The target was an archaeal SCP2 domain-containing protein, possibly a single domain of a longer chain. Its site was a largely helical surface, with hydrophobic side chains bordered by basic ones.

Target sequence: MIMEDEAERLLMVAVEKFHARVEEDKKLKEAVEGMNKEIRIQFRDDGSWGLTLSCGRLSPPRRAEDEGDITVITDTETLKGILDEELNPIVAYVRGRIKVRGKVEDLLALKALLK

Starting sequence of the 88-residue minibinder: SSEYLDEVLELLSELAEEAKENGLPDSEEVYEELYEIFKNNPDFLFSEEQFKFIASFLMDDDAVPKKMRKKIKKLYKVYKKKLKEKNQ

A model of the two together, with the target as the first chain:
Amino acid sequence: MIMEDEAERLLMVAVEKFHARVEEDKKLKEAVEGMNKEIRIQFRDDGSWGLTLSCGRLSPPRRAEDEGDITVITDTETLKGILDEELNPIVAYVRGRIKVRGKVEDLLALKALLK
Amino acid sequence: SSEYLDEVLELLSELAEEAKENGLPDSEEVYEELYEIFKNNPDFLFSEEQFKFIASFLMDDDAVPKKMRKKIKKLYKVYKKKLKEKNQ
Repeated sequence: MIMEDEAERLLMVAVEKFHARVEEDKKLKEAVEGMNKEIRIQFRDDGSWGLTLSCGRLSPPRRAEDEGDITVITDTETLKGILDEELNPIVAYVRGRIKVRGKVEDLLALKALLK
Repeated sequence: SSEYLDEVLELLSELAEEAKENGLPDSEEVYEELYEIFKNNPDFLFSEEQFKFIASFLMDDDAVPKKMRKKIKKLYKVYKKKLKEKNQ
């Protein structure tokens, strides 16, 4: 069954990869266990999605239009390249392909999620 | 270019080479990209928050030697001073 929205598919892959990493990396697990954050992914070539990070887990993606605690602005091509391990996420950030908004302490915790 | 830019480009070039020597290819790629951005856009400045985020990524690997950590901190100091001068 082909998903209607590529953005949703990519976010589901990202959530699955995140959970797998948390199960295999004790440092990451400890870093995210205490977090309780609303994450927004705004796609320039689609729309806005929400993820809830709570108790070391990410929710399934849902449509959401508010800013949340952390907002990531990107496009589906960039996210796909990152998930396929073809594009370094920090290089994408440096190039302006990803913009991030939020409090400094929240953005530093986001670094742990990108490893 | 300015004395600031010369120092930033020198530090980035050294950090890229040291990242290569220490088996840090993801970090090497970031240093090289930063070098190209500043070289080709001399007036470009990341916000302090953006630069802090990038620097924290570059320091967040147990394999990063003390010598490189010192250079990353120096790079941040040089950059932060430039931001203050630009914002006054």

The binder's second and third helices faced the target's I90, V91, Y93, V94 and L107, with K27, R95 and K111 around them. All structures and binding effects here came from computation, not experiment. Swaps were always in the binder, and each round was compared with the incumbent, the best design so far.

## Round 1

The swaps were V to I at position 30, which lay against target I90; I to F at 37, against V94; and D to L at 61, which had no steady partner. Predicted binding was greatly reduced. I30 added target N88 and F37 kept V94, but the binder's D26 lost its backbone hydrogen bond to N88, and E29 left V91. The extra bulk may have displaced helix 2.

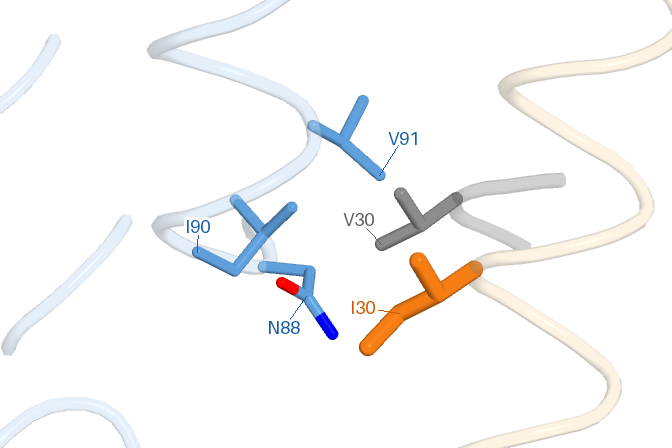
V to I at 30 near target N88, I90 and V91, with the old side chain gray, the new orange and the target blue. The close-ups each come from a single predicted structure, whose polar contacts are dashed; the text counts only contacts that most of the models share.

## Round 2

V to I at position 30, beside target I90, came with F to L at 57, which touched I90 and K111. The modelled interface deteriorated sharply. L57 also reached L114, but binder D26 lost its bond to N88, and D62 its salt bridge to K27. Both rounds with I30 had cost the N88 bond, hinting at little spare room there.

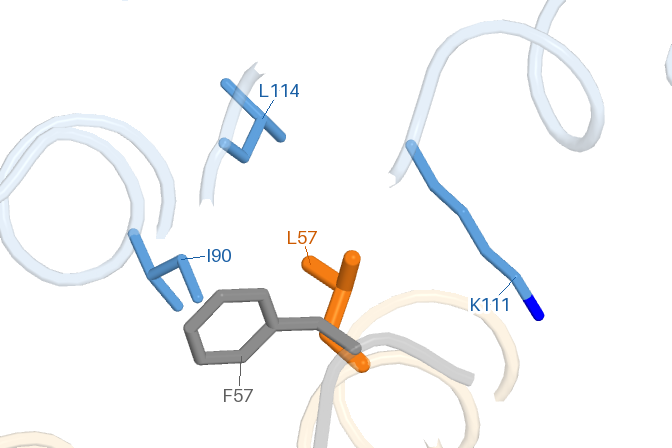
F to L at 57, with target I90, K111 and L114.

## Round 3

Q went to E at position 50, against target Y93, and D to A at the free position 61. The pair was predicted to be neutral, and the incumbent stayed. E50 only grazed Y93, binder S56 gained a hydrogen bond to K111, and D62 traded K27 for K115. These peripheral contacts seemed interchangeable.

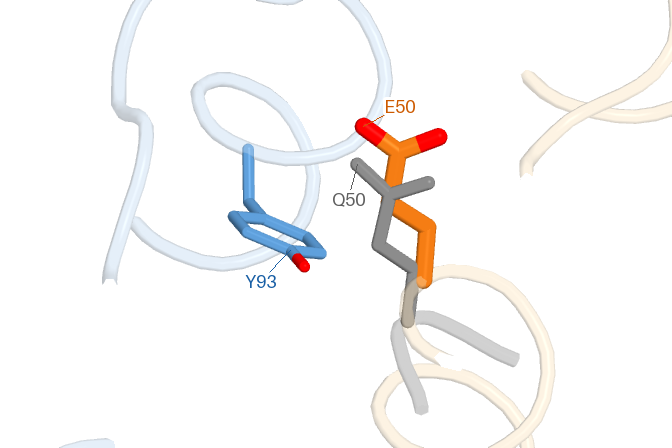
Q to E at 50, beside target Y93.

## Round 4

This round changed E to N at position 29, on target V91; E to Q at 33, which touched V91 and V94 and formed a salt bridge with R95; and I to Y at 54, on Y93 and V94. Computed binding fell steeply, with no reliable placement of the binder. Neutralizing the bridge or crowding a hydrophobic contact could each have been responsible.

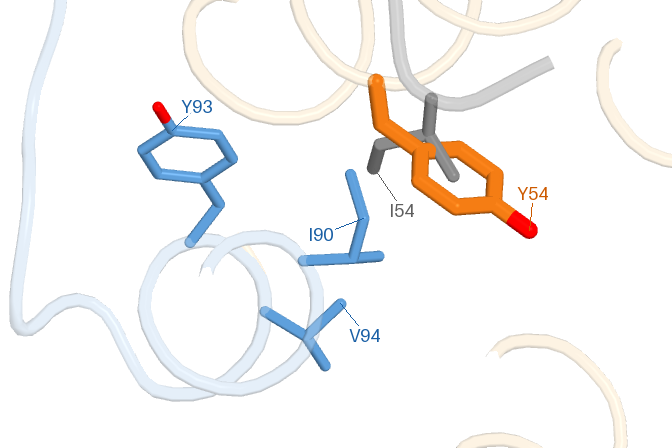
I to Y at 54, with target I90, Y93 and V94.

## Round 5

E to K at position 33, the partner of target R95, joined F to L at 57, on I90 and K111, and D to E at the unengaged 61. By the model, this variant was far less likely to bind, and its position was uncertain. Repulsion between lysine and R95 was plausible, though L57 had also featured in an earlier loss.

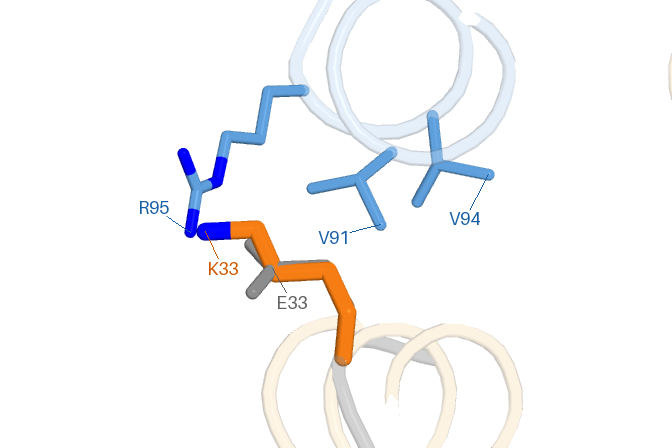
E to K at 33, laid onto the earlier design's pose, with target V91, V94 and R95.

## Round 6

The swaps were E to L at position 29, beside target V91, and F to Y at 53, among I90, Y93 and L107. They were predicted to be strongly deleterious, leaving no dependable complex. Tyrosine may have pushed a hydroxyl into greasy surroundings, or the acid at 29 may have mattered near this basic surface.

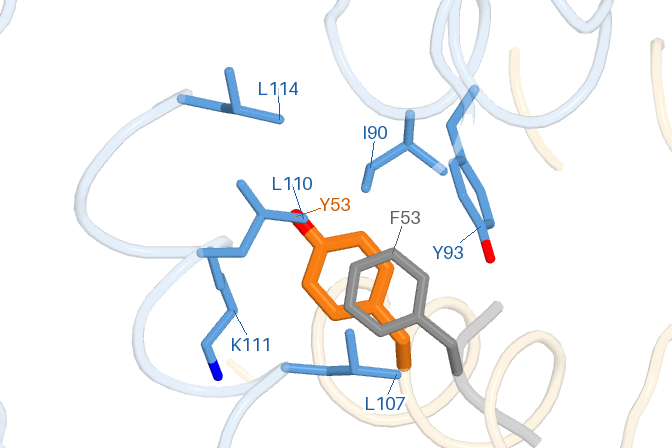
F to Y at 53, with target I90, Y93, L107, L110, K111 and L114.

## Round 7

D became E at position 26, which made a backbone hydrogen bond to target N88, and I became D at 37, on V94. Predicted binding dropped heavily, and no convincing arrangement emerged. Placing a carboxylate against valine, where desolvation goes unrewarded, looked the likelier cause.

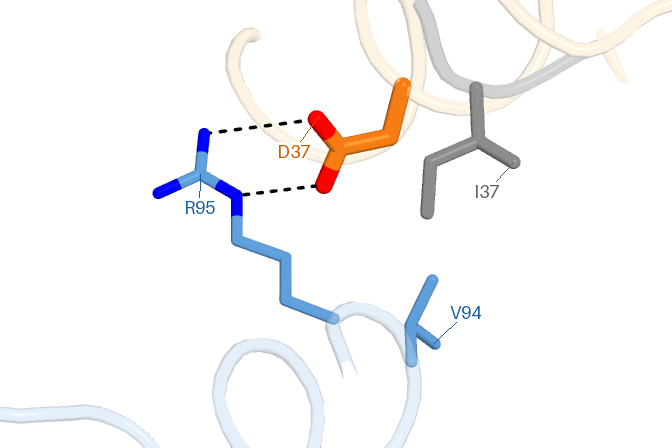
I to D at 37, with target V94 and R95.

## Round 8

E went to Q at position 49, which had no regular contact, and F to V at 57, on target I90 and K111. The modelled interface improved, and this became the incumbent. Q49 reached V104, while V57 kept both partners. Binder F53 gained L114, S56 hydrogen-bonded to K111, and D60 moved its salt bridge from K111 to K27. The smaller valine perhaps let helix 3 settle, though Q49 could have contributed as much.

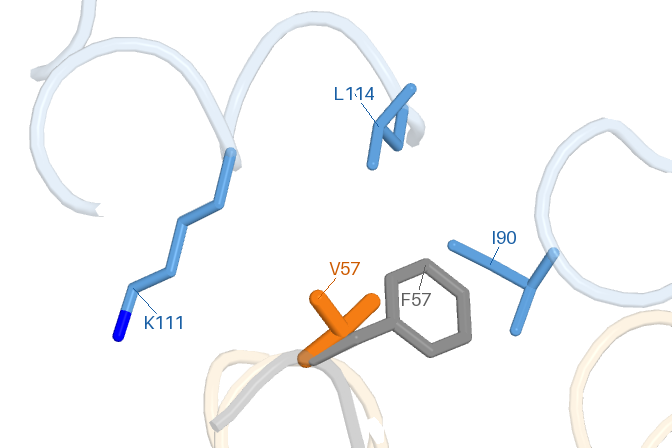
F to V at 57, with target I90, K111 and L114.

## Round 9

F to M at position 53, now among target Y93, L107, K111 and L114, came with D to F at 61, which brushed K115. Predicted binding was essentially unchanged, so neither was kept. M53 added L108, and F61 met I90 and K115. A flexible hydrophobic chain could apparently replace the ring at 53, and extra contacts brought no net gain.

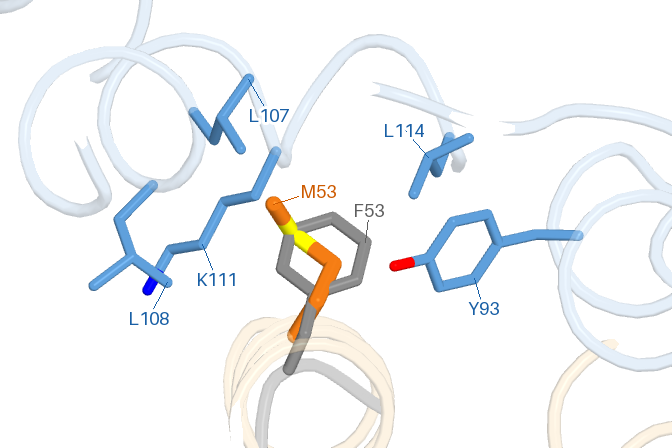
F to M at 53, with target Y93, L107, L108, K111 and L114.

## Round 10

The swaps were E to K at position 29, on target V91; F to R at 46, on V94; and F to I at 53, in the patch around Y93 and L114. Computed binding went down drastically, with no trustworthy docking. New positive charges near target R95 were a likely liability, and isoleucine's branching may have fitted poorly.

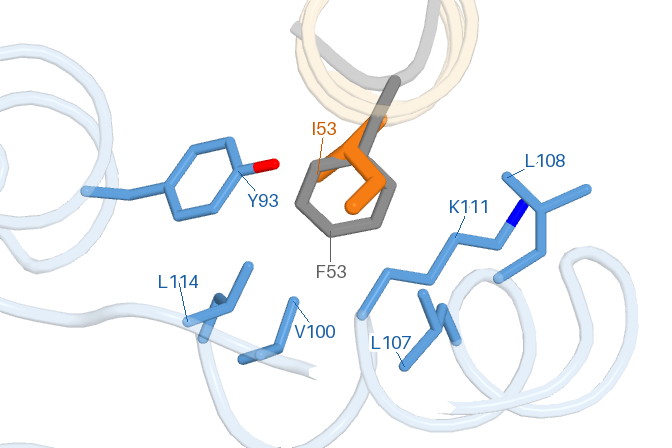
F to I at 53, with target Y93, V100, L107, L108, K111 and L114.

## Round 11

F went to Y at position 46, on target V94; Q to E at 50, skimming Y93; and F to L at 53, on Y93, L107, K111 and L114. The set was predicted to be beneficial, and all three were carried forward. Y46 kept its contact with V94 and added a hydrogen bond to that residue's backbone. E50 remained marginal, and L53 retained only Y93 and L114. The new bond was the most attractive explanation, though it was never tested alone.

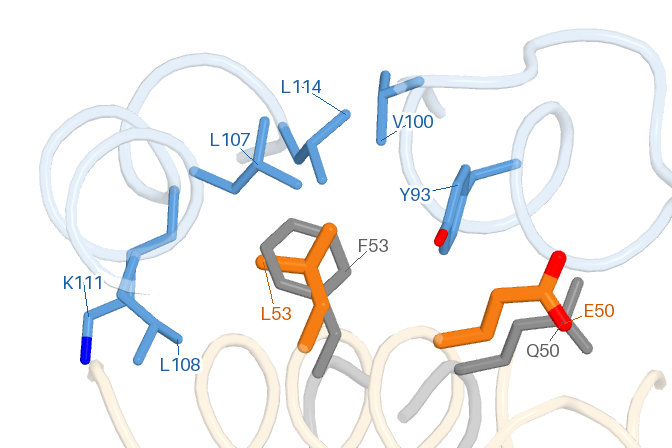
F to L at 53 and Q to E at 50, with target Y93, L107, L114 and nearby residues.

## Round 12

K to Y at position 39, clear of the target, accompanied L back to F at 53, on target Y93 and L114. The modelled interface held level, and the incumbent remained. Y39 found no partner, and F53 regained L107. That suggested leucine had not driven the previous gain.

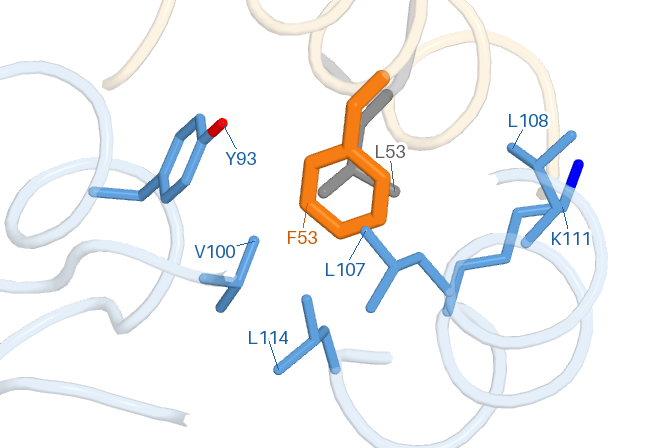
L to F at 53, with target Y93, V100, L107, L108, K111 and L114.

## Round 13

Q became M at position 49, on target V104, and V became A at 57, on I90, K111, L114 and K115. Computed binding hardly moved, and neither swap was retained. M49 shifted to L107 and A57 kept only I90, while binder L53 exchanged L114 for L107 and L108. Helix 3 seemed able to repack around a small residue at 57.

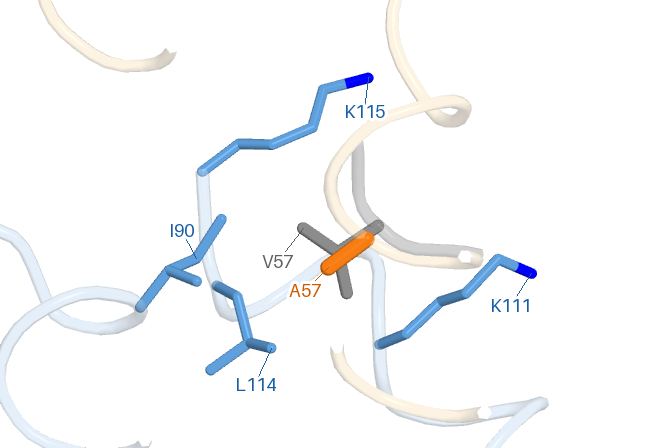
V to A at 57, with target I90, K111, L114 and K115.

## Round 14

The swaps were Y to K at position 4 and D to K at 6, both in helix 1 without steady target contacts. Predicted binding was improved, making this the incumbent. Neither lysine engaged the target, and binder D26 lost its bond to N88, which was apparently dispensable. The contacts did not explain the gain.

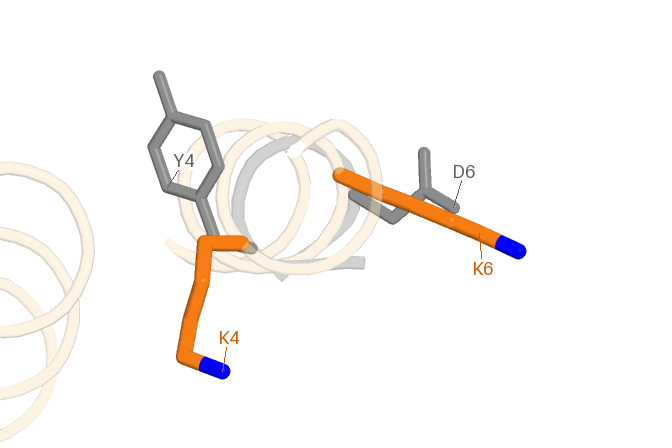
Y to K at 4 and D to K at 6, with no target residue close enough to draw.

## Round 15

E to T at position 33, which touched target V94 and bridged to R95, was paired with Y to L at 46, the hydrogen-bond partner of V94. The modelled interface deteriorated badly. T33 touched V91 and R95 without a salt bridge, L46 scarcely reached V94, and binder L53 and I54 left Y93. New polar links, including binder E36 to R95, did not compensate. Losing both anchors around V94 probably loosened the hydrophobic centre.

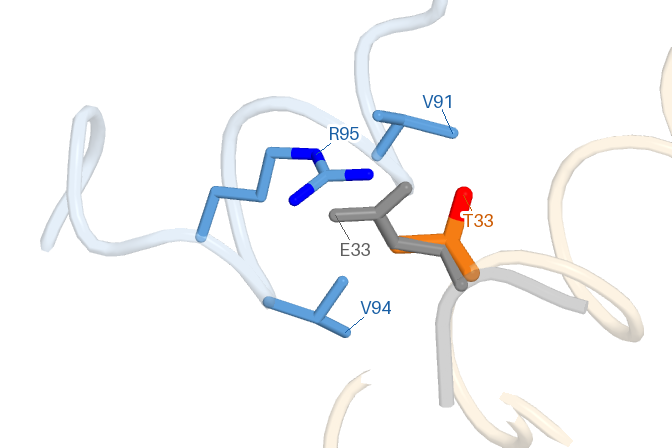
E to T at 33, with target V91, V94 and R95.

## Round 16

E went to S at position 50, glancing off target Y93 and K99; I to L at 54, on Y93 and V94; and S to W at 56, hydrogen-bonded to K111. The model made binding much less likely and gave no settled orientation. Tryptophan may have been too bulky beside K111, or leucine the wrong shape at 54.

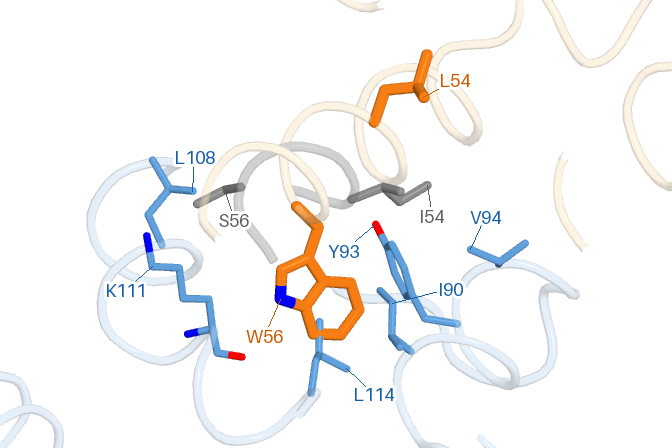
S to W at 56 and I to L at 54, laid onto the earlier design's pose, with target Y93, V94, K111 and their neighbours.

## Round 17

The swaps were E to Q at position 50, just reaching target Y93 and K99; L to I at 53, on Y93 and L114; and V to L at 57, on I90, L114 and K115. Computed binding went down. I53 traded L114 for L107, L57 traded K115 for K111, and binder D60 stopped resting against K115. I53 and L57 had each appeared only in losing variants, so a shape mismatch at either was plausible.

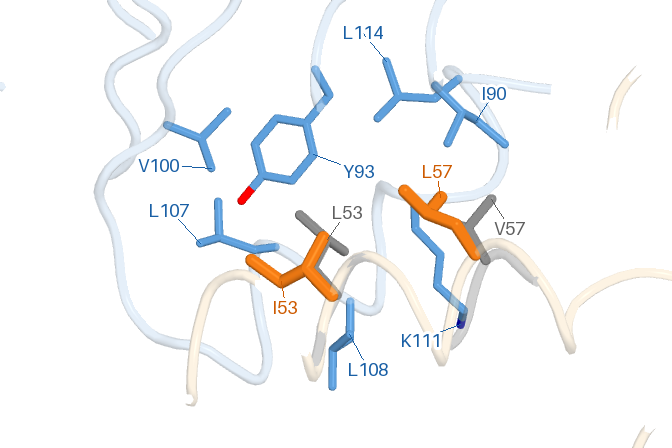
V to L at 57 and L to I at 53, with target I90, Y93, L107, K111, L114 and nearby residues.

## Round 18

E to M at position 33, on target V94 and R95, came with K to I at 52, lightly touching V104 and L108. The combination was predicted to be severely deleterious, and the binder could not be placed reliably. Methionine offered similar length but no charge, again implicating the salt bridge.

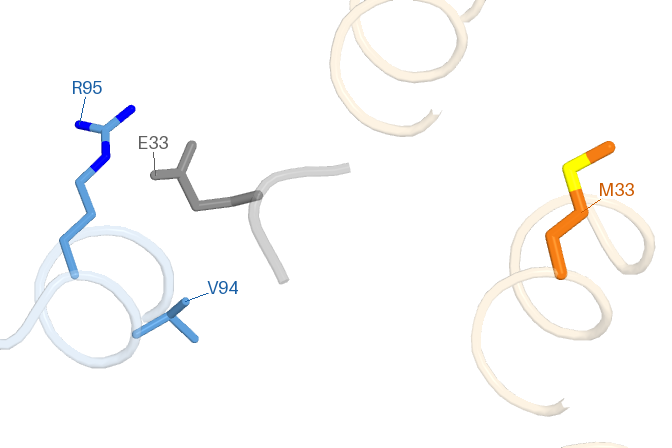
E to M at 33, laid onto the earlier design's pose, with target V94 and R95.

## Round 19

V went to D at position 30, against target I90, and E to M at 33, the partner of R95. Predicted binding was drastically reduced, with no credible complex. Besides removing the bridge, this variant put a charge against a hydrophobic side chain, and either could have sufficed.

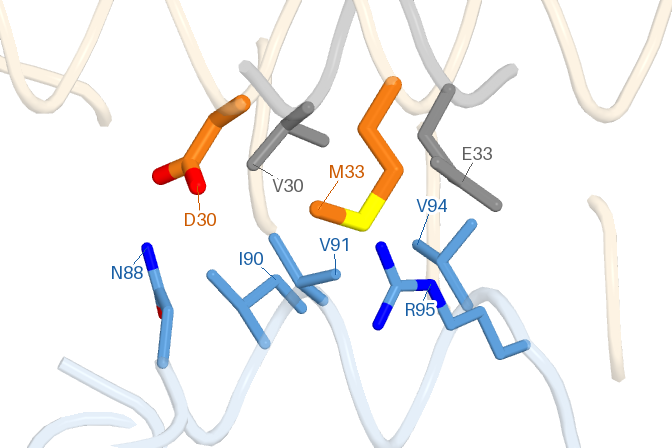
E to M at 33 and V to D at 30, laid onto the earlier design's pose, with target N88, I90, V91, V94 and R95.

## What the target wanted

The best design came from round 14 and carried K4, K6, Y46, Q49, E50, L53 and V57. Its predicted binding was far better than the start's, with a confidently modelled interface.

Final sequence: SSEKLKEVLELLSELAEEAKENGLPDSEEVYEELYEIFKNNPDFLYSEQEFKLIASVLMDDDAVPKKMRKKIKKLYKVYKKKLKEKNQ

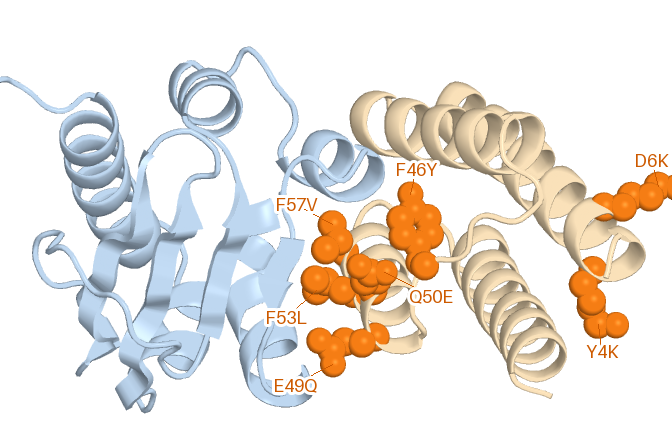
The final complex, target pale blue and binder pale orange, with side chains that differ from the start as orange spheres.

The predictions favored hydrophobic cover for the target's I90, Y93 and V94, supplied by the binder's V30, L34, I37 and I54, with Y46 adding a hydrogen bond to the V94 backbone. Position 53 accepted leucine, phenylalanine or methionine against Y93 and L114, while 57 did best in designs with valine or alanine.

At the rim, they favored E29 beside target V91, E33 paired with R95, Q49 on V104, S56 bonded to K111, and D60 bridging to K115. Every variant lacking E33 fared far worse in the model, although each carried other swaps.

With that same caveat, the predictions argued against charges at binder positions 30, 37 and 46, replacing E29 or I54, extra bulk at 30, 37 or 56, tyrosine or isoleucine at 53, and leucine at 57.